The target is the HTH hxlR-type domain-containing protein.

Target sequence: MTTLNRPGAPDGHVCGIDTAMEVIGGKWKVLILWALHEHPHRRFGELRRLLPGITEKVLASHLRELEADGVVHRVSYDEVPPRVEYSLTEDGKRLNDALQPLAAWGRARPATRGPQEKAGQVLL

Starting binder sequence: SEFEREVQRMQEDVKREVEESDDFEGIYEDQFRKVSRFMRRAKRSARRELRRARRRGEDVEEVRRRLNEEYIRFEDQLYDMLSYIEIKQEEKNQ

Co-folded model of the target and the binder:
Amino acid sequence: MTTLNRPGAPDGHVCGIDTAMEVIGGKWKVLILWALHEHPHRRFGELRRLLPGITEKVLASHLRELEADGVVHRVSYDEVPPRVEYSLTEDGKRLNDALQPLAAWGRARPATRGPQEKAGQVLL
Amino acid sequence: SEFEREVQRMQEDVKREVEESDDFEGIYEDQFRKVSRFMRRAKRSARRELRRARRRGEDVEEVRRRLNEEYIRFEDQLYDMLSYIEIKQEEKNQ
């Protein structure tokens, strides 16, 4: 098997960080996982409002990818229309636990930018 | 309201479409565009109403709170509708 994004990778061997980055790479996926860690069930709109600046298309795409990677699970409730919620799978919980030391390292860095404001999305 | 009735119609249309067609990807893409347009229109309408409330000296924060709650309700309903289409696609593929 050949991948176009890993020049010189030996015989399919992949370091663990490389594999993890295939799942969490990009600006938003780790933030989505963090939002799902704080609360076990979140609706799509709720996630969008927690992540200022994410577009609907990007969020939808990322949720599908995280679901395909087995770290996010989608649940539909029998209602009309059905209510749909997202949550971490067991593998997603393990991944999020593995990210906590990295988050702690990030929080401990000198504050040249300061923490990102956590104010809710301004709709109006 | 007019927006509320429009959301209801969109939901009913999607329910019918997923029962009548196997083209879930086409349904999803079409509805995603409609939802995006709807949410932009709803936001513009809410902004106009808020500006009017300021000019009239109404309680701007109360009007803003009401409009935000309405917007959030529409967003949740319509994006749940989009996720429903994906669930139906997954059920069909099994």

All structures and outcomes here are computed predictions, not laboratory measurements.

Trial 1. What happens on changing binder Lys15 to Phe, Arg64 to Val and Ser83 to Phe? On the target, Lys15 grazes Val80, Arg64 hydrogen-bonds to the Leu124 backbone, and Ser83 touches Val84 and hydrogen-bonds to Tyr86.

Result: Predicted affinity falls, and the starting design remains the baseline. No reliable complex emerges, so the cause is unclear.

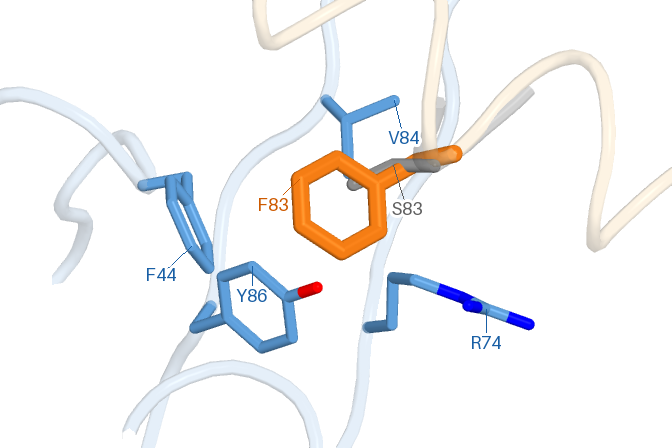
Ser83 to Phe near target Phe44, Arg74, Val84 and Tyr86, with the old side chain gray, the new one orange and target residues blue. In every panel, a dashed line is a polar contact in that particular model; some don't hold up in repeat predictions, and the text doesn't count them.

Trial 2. What about binder Gln11 to Met, Glu75 to Lys and Ile87 to Phe? Gln11 touches target Pro81, Glu75 forms salt bridges with target Arg48 and Arg49, and Ile87 rests against target Arg74, Ser76 and Val84.

Result: The modelled interaction gets much weaker, and the binder's placement is uncertain. Lysine facing arginines probably causes repulsion, though the other replacements may contribute.

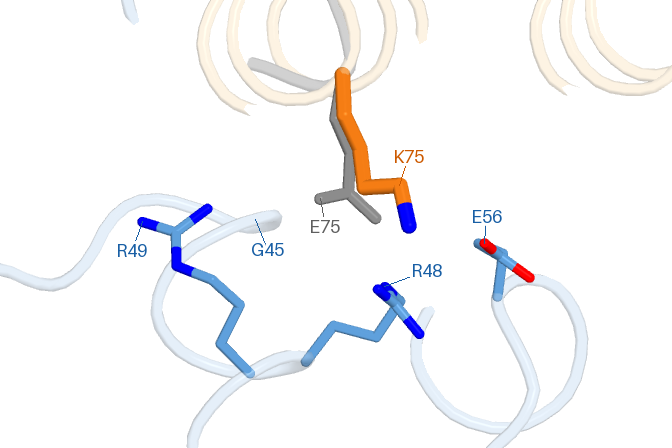
Glu75 to Lys, with target Gly45, Arg48, Arg49 and Glu56.

Trial 3. Binder Ile72 lies against target Arg49 and Leu123. How does Ile72 to Glu fare?

Result: Predicted affinity rises, and Glu72 joins the baseline. It keeps the Arg49 contact and loses Leu123. A carboxylate plausibly suits the positive arginine better than a hydrocarbon does.

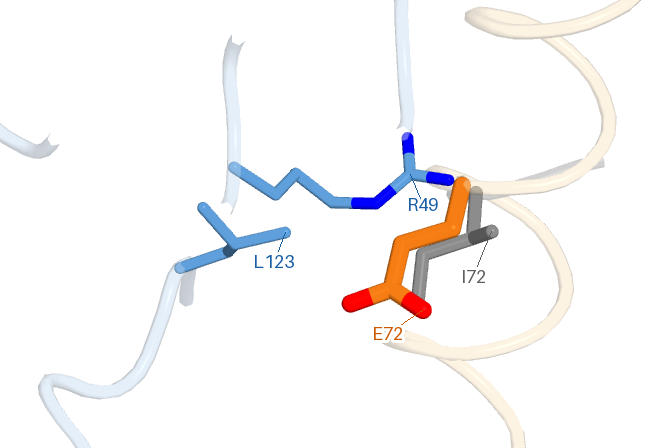
Ile72 to Glu, with target Arg49 and Leu123.

Trial 4. What follows from binder Gln11 to Lys, Glu72 to Phe and Ile87 to Asp? On the target, the old residues meet Pro81, Arg49 and the patch around Val84, respectively.

Result: This set is expected to hurt badly, and it yields no dependable structure. Losing the acid beside Arg49 and putting charge against Val84 are both possible causes.

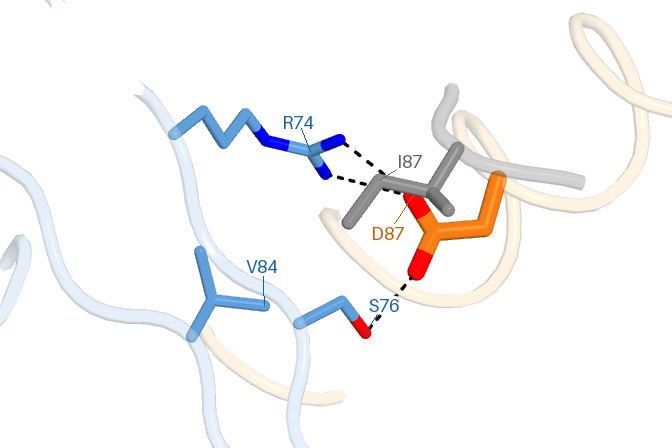
Ile87 to Asp, with target Arg74, Ser76 and Val84.

Trial 5. Binder Asp76 touches target Arg43, forms a salt bridge with target Arg49 and hydrogen-bonds to the backbone of the similarly charged target Glu46. What does Asp76 to Asn do?

Result: The modelled interaction gets weaker. Asn76 still touches Arg43 but offers Arg49 only a hydrogen bond. The salt bridge apparently outweighs any repulsion from Glu46.

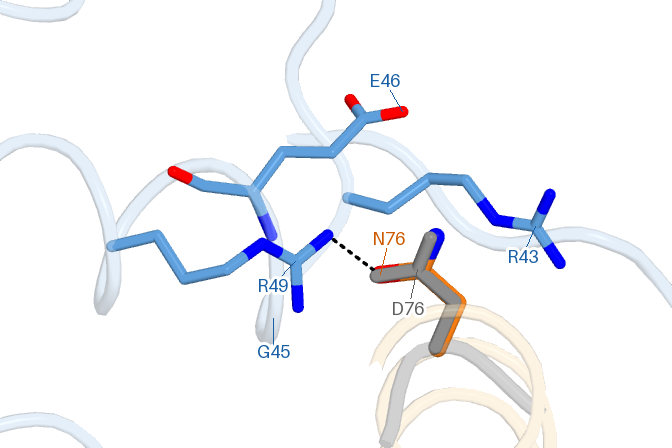
Asp76 to Asn, with target Arg43, Gly45, Glu46 and Arg49.

Trial 6. Binder Ser83 touches target Val84 and hydrogen-bonds to target Tyr86. How does Ser83 to Trp compare with the baseline?

Result: Predicted affinity falls. Trp83 keeps those contacts and adds target Phe44, Ala60 and Arg74, but binder Asp80 and Glu86 lose packing. The large ring may fit here only by displacing its neighbours.

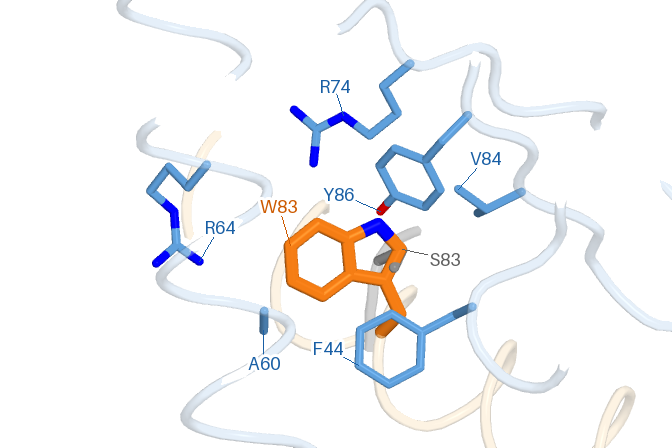
Ser83 to Trp, with target Phe44, Ala60, Arg74, Val84 and Tyr86.

Trial 7. What comes of binder Asn68 to Asp, Tyr71 to Ser and Gln77 to Phe? The first two have no stable target contact in this baseline, and Gln77 brushes target Arg43.

Result: The combination is expected to hurt. Phe77 still only brushes Arg43 and the others stay unengaged, so their own contacts do not explain the loss.

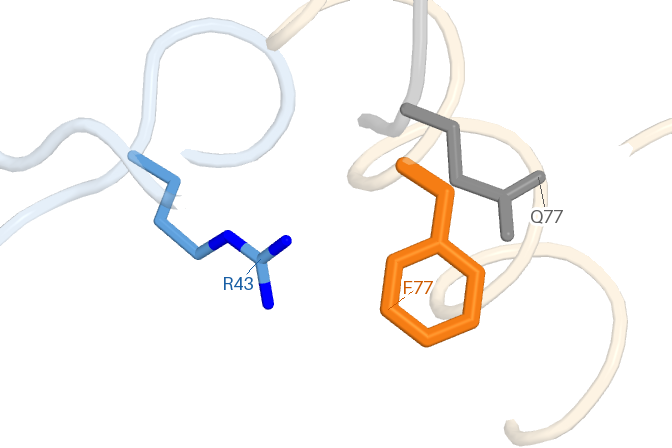
Gln77 to Phe, with target Arg43.

Trial 8. Binder Ala46 makes no lasting target contact. What is the effect of Ala46 to Gly?

Result: Predicted affinity is essentially unchanged, and the baseline keeps alanine. Gly46 is likewise unengaged, suggesting that the methyl group matters little here.

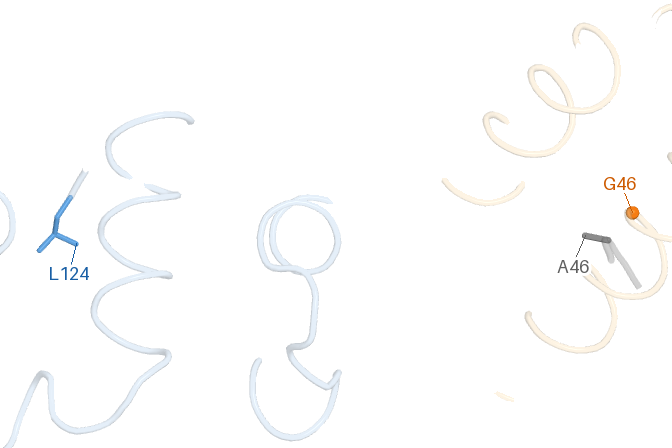
Ala46 to Gly, with target Leu124.

Trial 9. How do binder Lys43 to Phe, Ala46 to Tyr and Glu75 to Asp fare? Only Glu75 consistently engages the target, touching its Gly45 and pairing with its Arg48 and Arg49.

Result: The modelled interaction gets weaker. Both new rings reach target Leu124, while Asp75 keeps the salt bridges but loses Gly45. The shorter acid may fit less well, although its effect is not isolated.

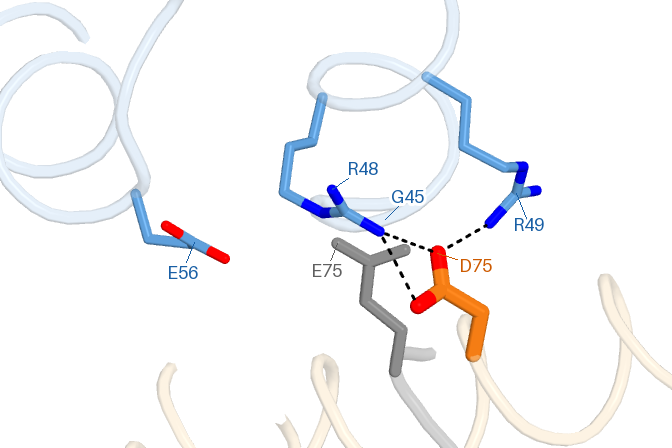
Glu75 to Asp, with target Gly45, Arg48, Arg49 and Glu56.

Trial 10. What about binder Glu17 to Ala, Leu67 to Lys and Ile87 to Asp? Only Ile87 has persistent contacts, with target Arg74, Ser76 and Val84.

Result: Predicted affinity falls sharply, and the binder cannot be placed reliably. Asp87 also appears in trial 4, which suggests, without proving, that this position needs nonpolar packing.

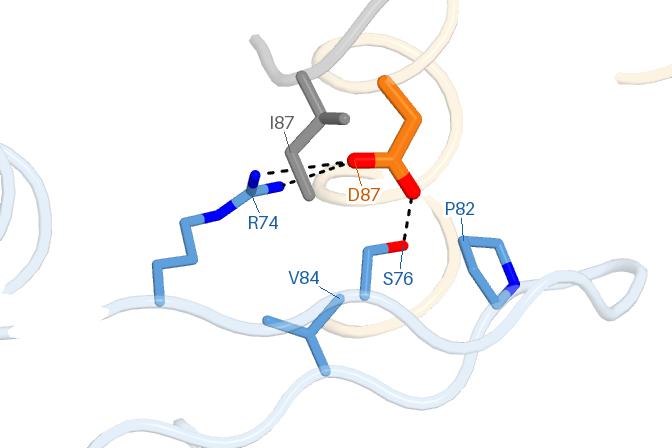
Ile87 to Asp, with target Arg74, Ser76, Pro82 and Val84.

Trial 11. What happens with binder Arg64 to Lys, Glu72 to Ile and Asp80 to Val? Binder Arg64 now lacks a stable partner, Glu72 touches target Arg49, and Asp80 pairs with target Arg43 while contacting target Arg83 and Val84.

Result: These replacements are expected to hurt greatly, and no trustworthy arrangement emerges. Ile72 reverses trial 3, and valine cannot form a salt bridge, so both probably contribute.

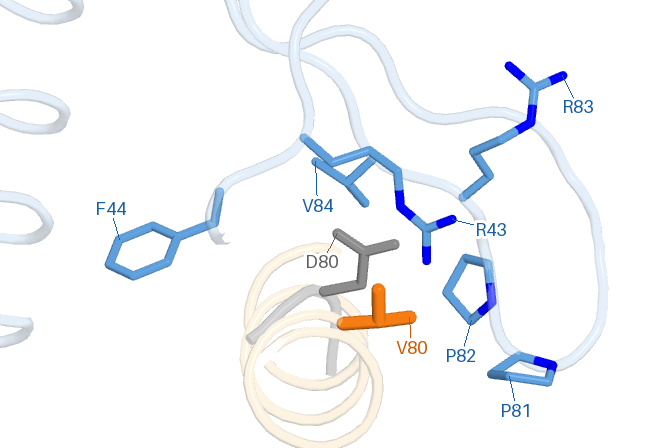
Asp80 to Val, with target Arg43, Arg83 and Val84.

Trial 12. What follows from binder Val14 to Leu, Tyr28 to Glu and Ser83 to Trp? Val14 has no regular target contact, Tyr28 grazes target Ala60 and Arg64, and Ser83 meets target Val84 and Tyr86.

Result: The modelled interaction gets much stronger, and all three enter the baseline. Trp83 nestles against target Phe44, Ala60 and Val84, and binder Phe32 also reaches Phe44. Leu14 and Glu28 make no stable target contact, yet Trp83 alone is unfavorable in trial 6, so one or both must matter. Perhaps removing Tyr28 makes room for the tryptophan near Ala60.

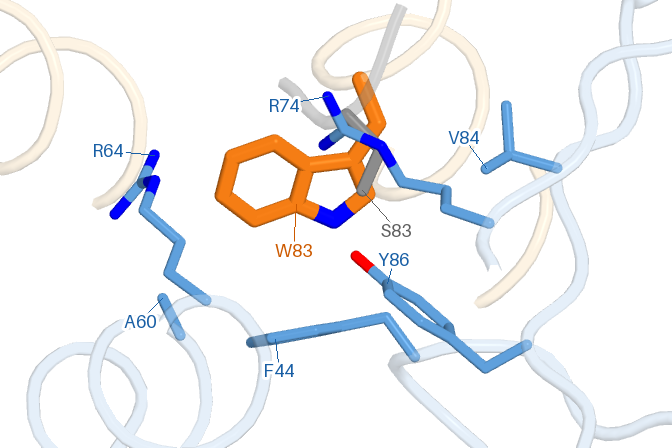
Ser83 to Trp, with target Phe44, Ala60, Arg64 and Val84.

Trial 13. In the new baseline, binder Asp76 still touches target Arg43 and pairs with target Arg49. What does Asp76 to Asn do here?

Result: Predicted affinity falls. Asn76 keeps only a hydrogen bond to Arg49, and binder Glu72 loses its own salt bridge to that arginine. The acids may cooperate to hold it in place.

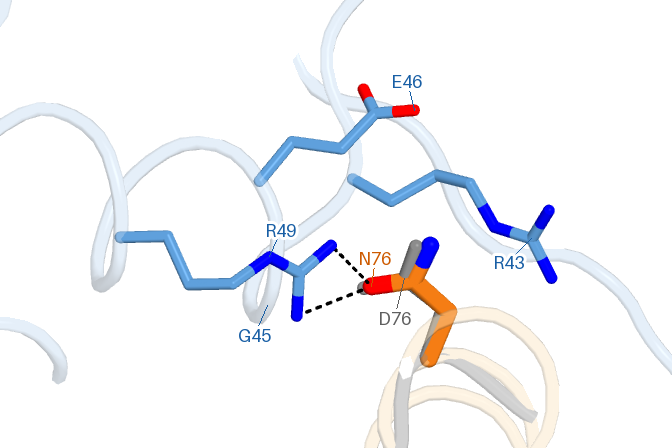
Asp76 to Asn, with target Arg43, Gly45, Glu46 and Arg49.

Trial 14. Binder Met81 leans on target Pro82. How does Met81 to Gln fare?

Result: The modelled interaction stays about the same, and the baseline keeps methionine. Gln81 also touches Pro82, so a polar side chain of similar length seems adequate.

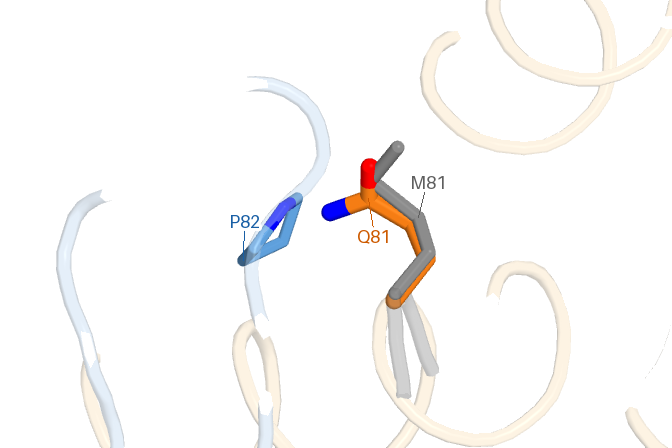
Met81 to Gln, with target Pro82.

Trial 15. What comes of binder Phe3 to Asp, Gln31 to Tyr and Asp76 to Asn? Of these, only Asp76 stays in contact, with target Arg43 and Arg49.

Result: Predicted affinity falls steeply. Asn76 retains Arg43 but loses Arg49, and binder Glu75 loses its bridge to target Arg48. The drop exceeds that in trial 13, so Asp3 or Tyr31 probably adds indirect harm, as neither engages the target.

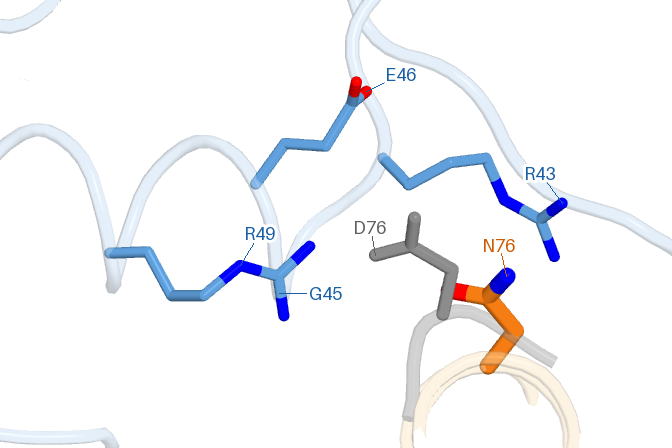
Asp76 to Asn, with target Arg43, Gly45, Glu46 and Arg49.

Trial 16. Binder Phe32 sits against target Phe44, Glu56 and Ala60. What is the effect of Phe32 to Val?

Result: The replacement is expected to hurt. Val32 reaches only Glu56. Binder Ile27 picks up Phe44 and Ala60 but apparently cannot make up for the missing ring.

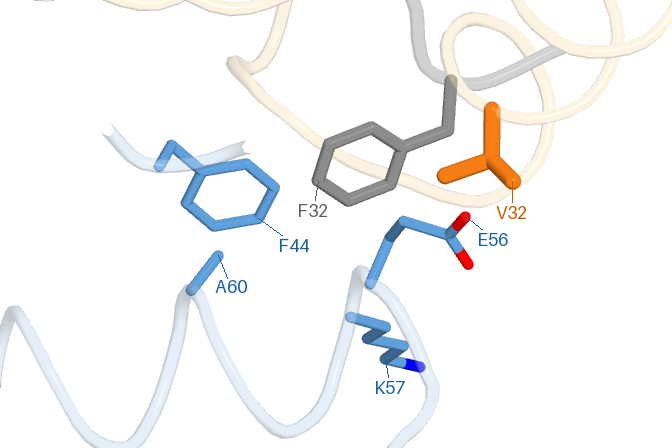
Phe32 to Val, with target Phe44, Glu56, Lys57 and Ala60.

Trial 17. What about binder Tyr71 to Ser, Glu72 to Gln and Glu75 to Gln? Tyr71 touches target Leu123, both glutamates pair with target Arg49, and Glu75 also pairs with target Arg48.

Result: The modelled interaction gets far weaker. The glutamines meet Arg49 without salt bridges, Ser71 loses Leu123, and the binder shifts, taking its Trp83 off target Phe44 and Ala60. Lost charge is a likely cause, though Ser71 may share the blame.

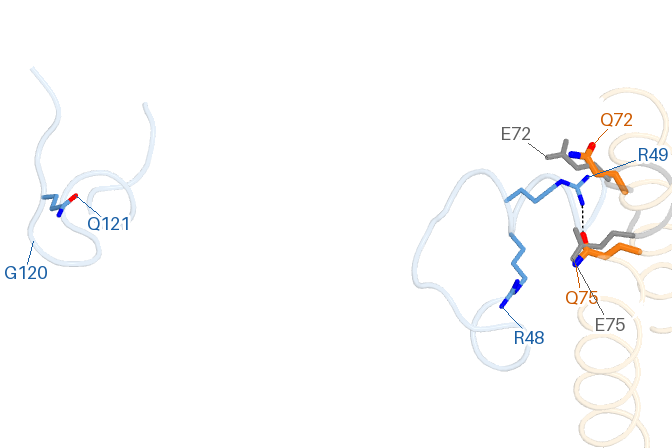
Glu72 to Gln and Glu75 to Gln, with target Arg48 and Arg49.

The best design overall comes from trial 12. It carries Val14 to Leu, Tyr28 to Glu, Ile72 to Glu and Ser83 to Trp, with a confidently modelled interface and predicted affinity far above the start.

Final binder sequence: SEFEREVQRMQEDLKREVEESDDFEGIEEDQFRKVSRFMRRAKRSARRELRRARRRGEDVEEVRRRLNEEYERFEDQLYDMLWYIEIKQEEKNQ

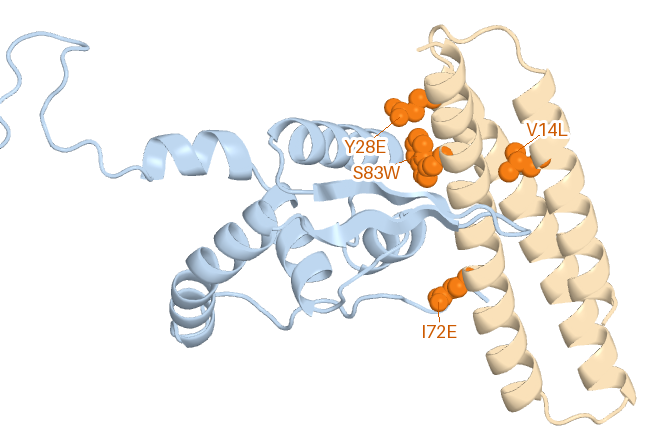
The final complex, with the target pale blue, the binder pale orange and side chains that differ from the start as orange spheres.

The predictions favor a binder whose third helix presents acids to the target's arginines: Glu72, Glu75 and Asp76 toward target Arg48 and Arg49, and Asp80 toward target Arg43. Single replacements support this at positions 72 and 76. Binder Glu86 and Glu90 pair with target Arg74, and binder Tyr79 and Tyr84 add packing and hydrogen bonds, but these four are untested.

They also favor aromatic binder residues, Phe32 and Trp83, over target Phe44 and Ala60, and probably a nonpolar Ile87 beside target Val84. Trp83 pays off only in the design that also has Leu14 and Glu28, while binder positions 46 and 81 tolerate glycine and glutamine, respectively. The predictions argue against neutralizing or reversing the acids, shrinking Phe32, placing aspartate at position 87, or assuming that extra contacts alone improve a design.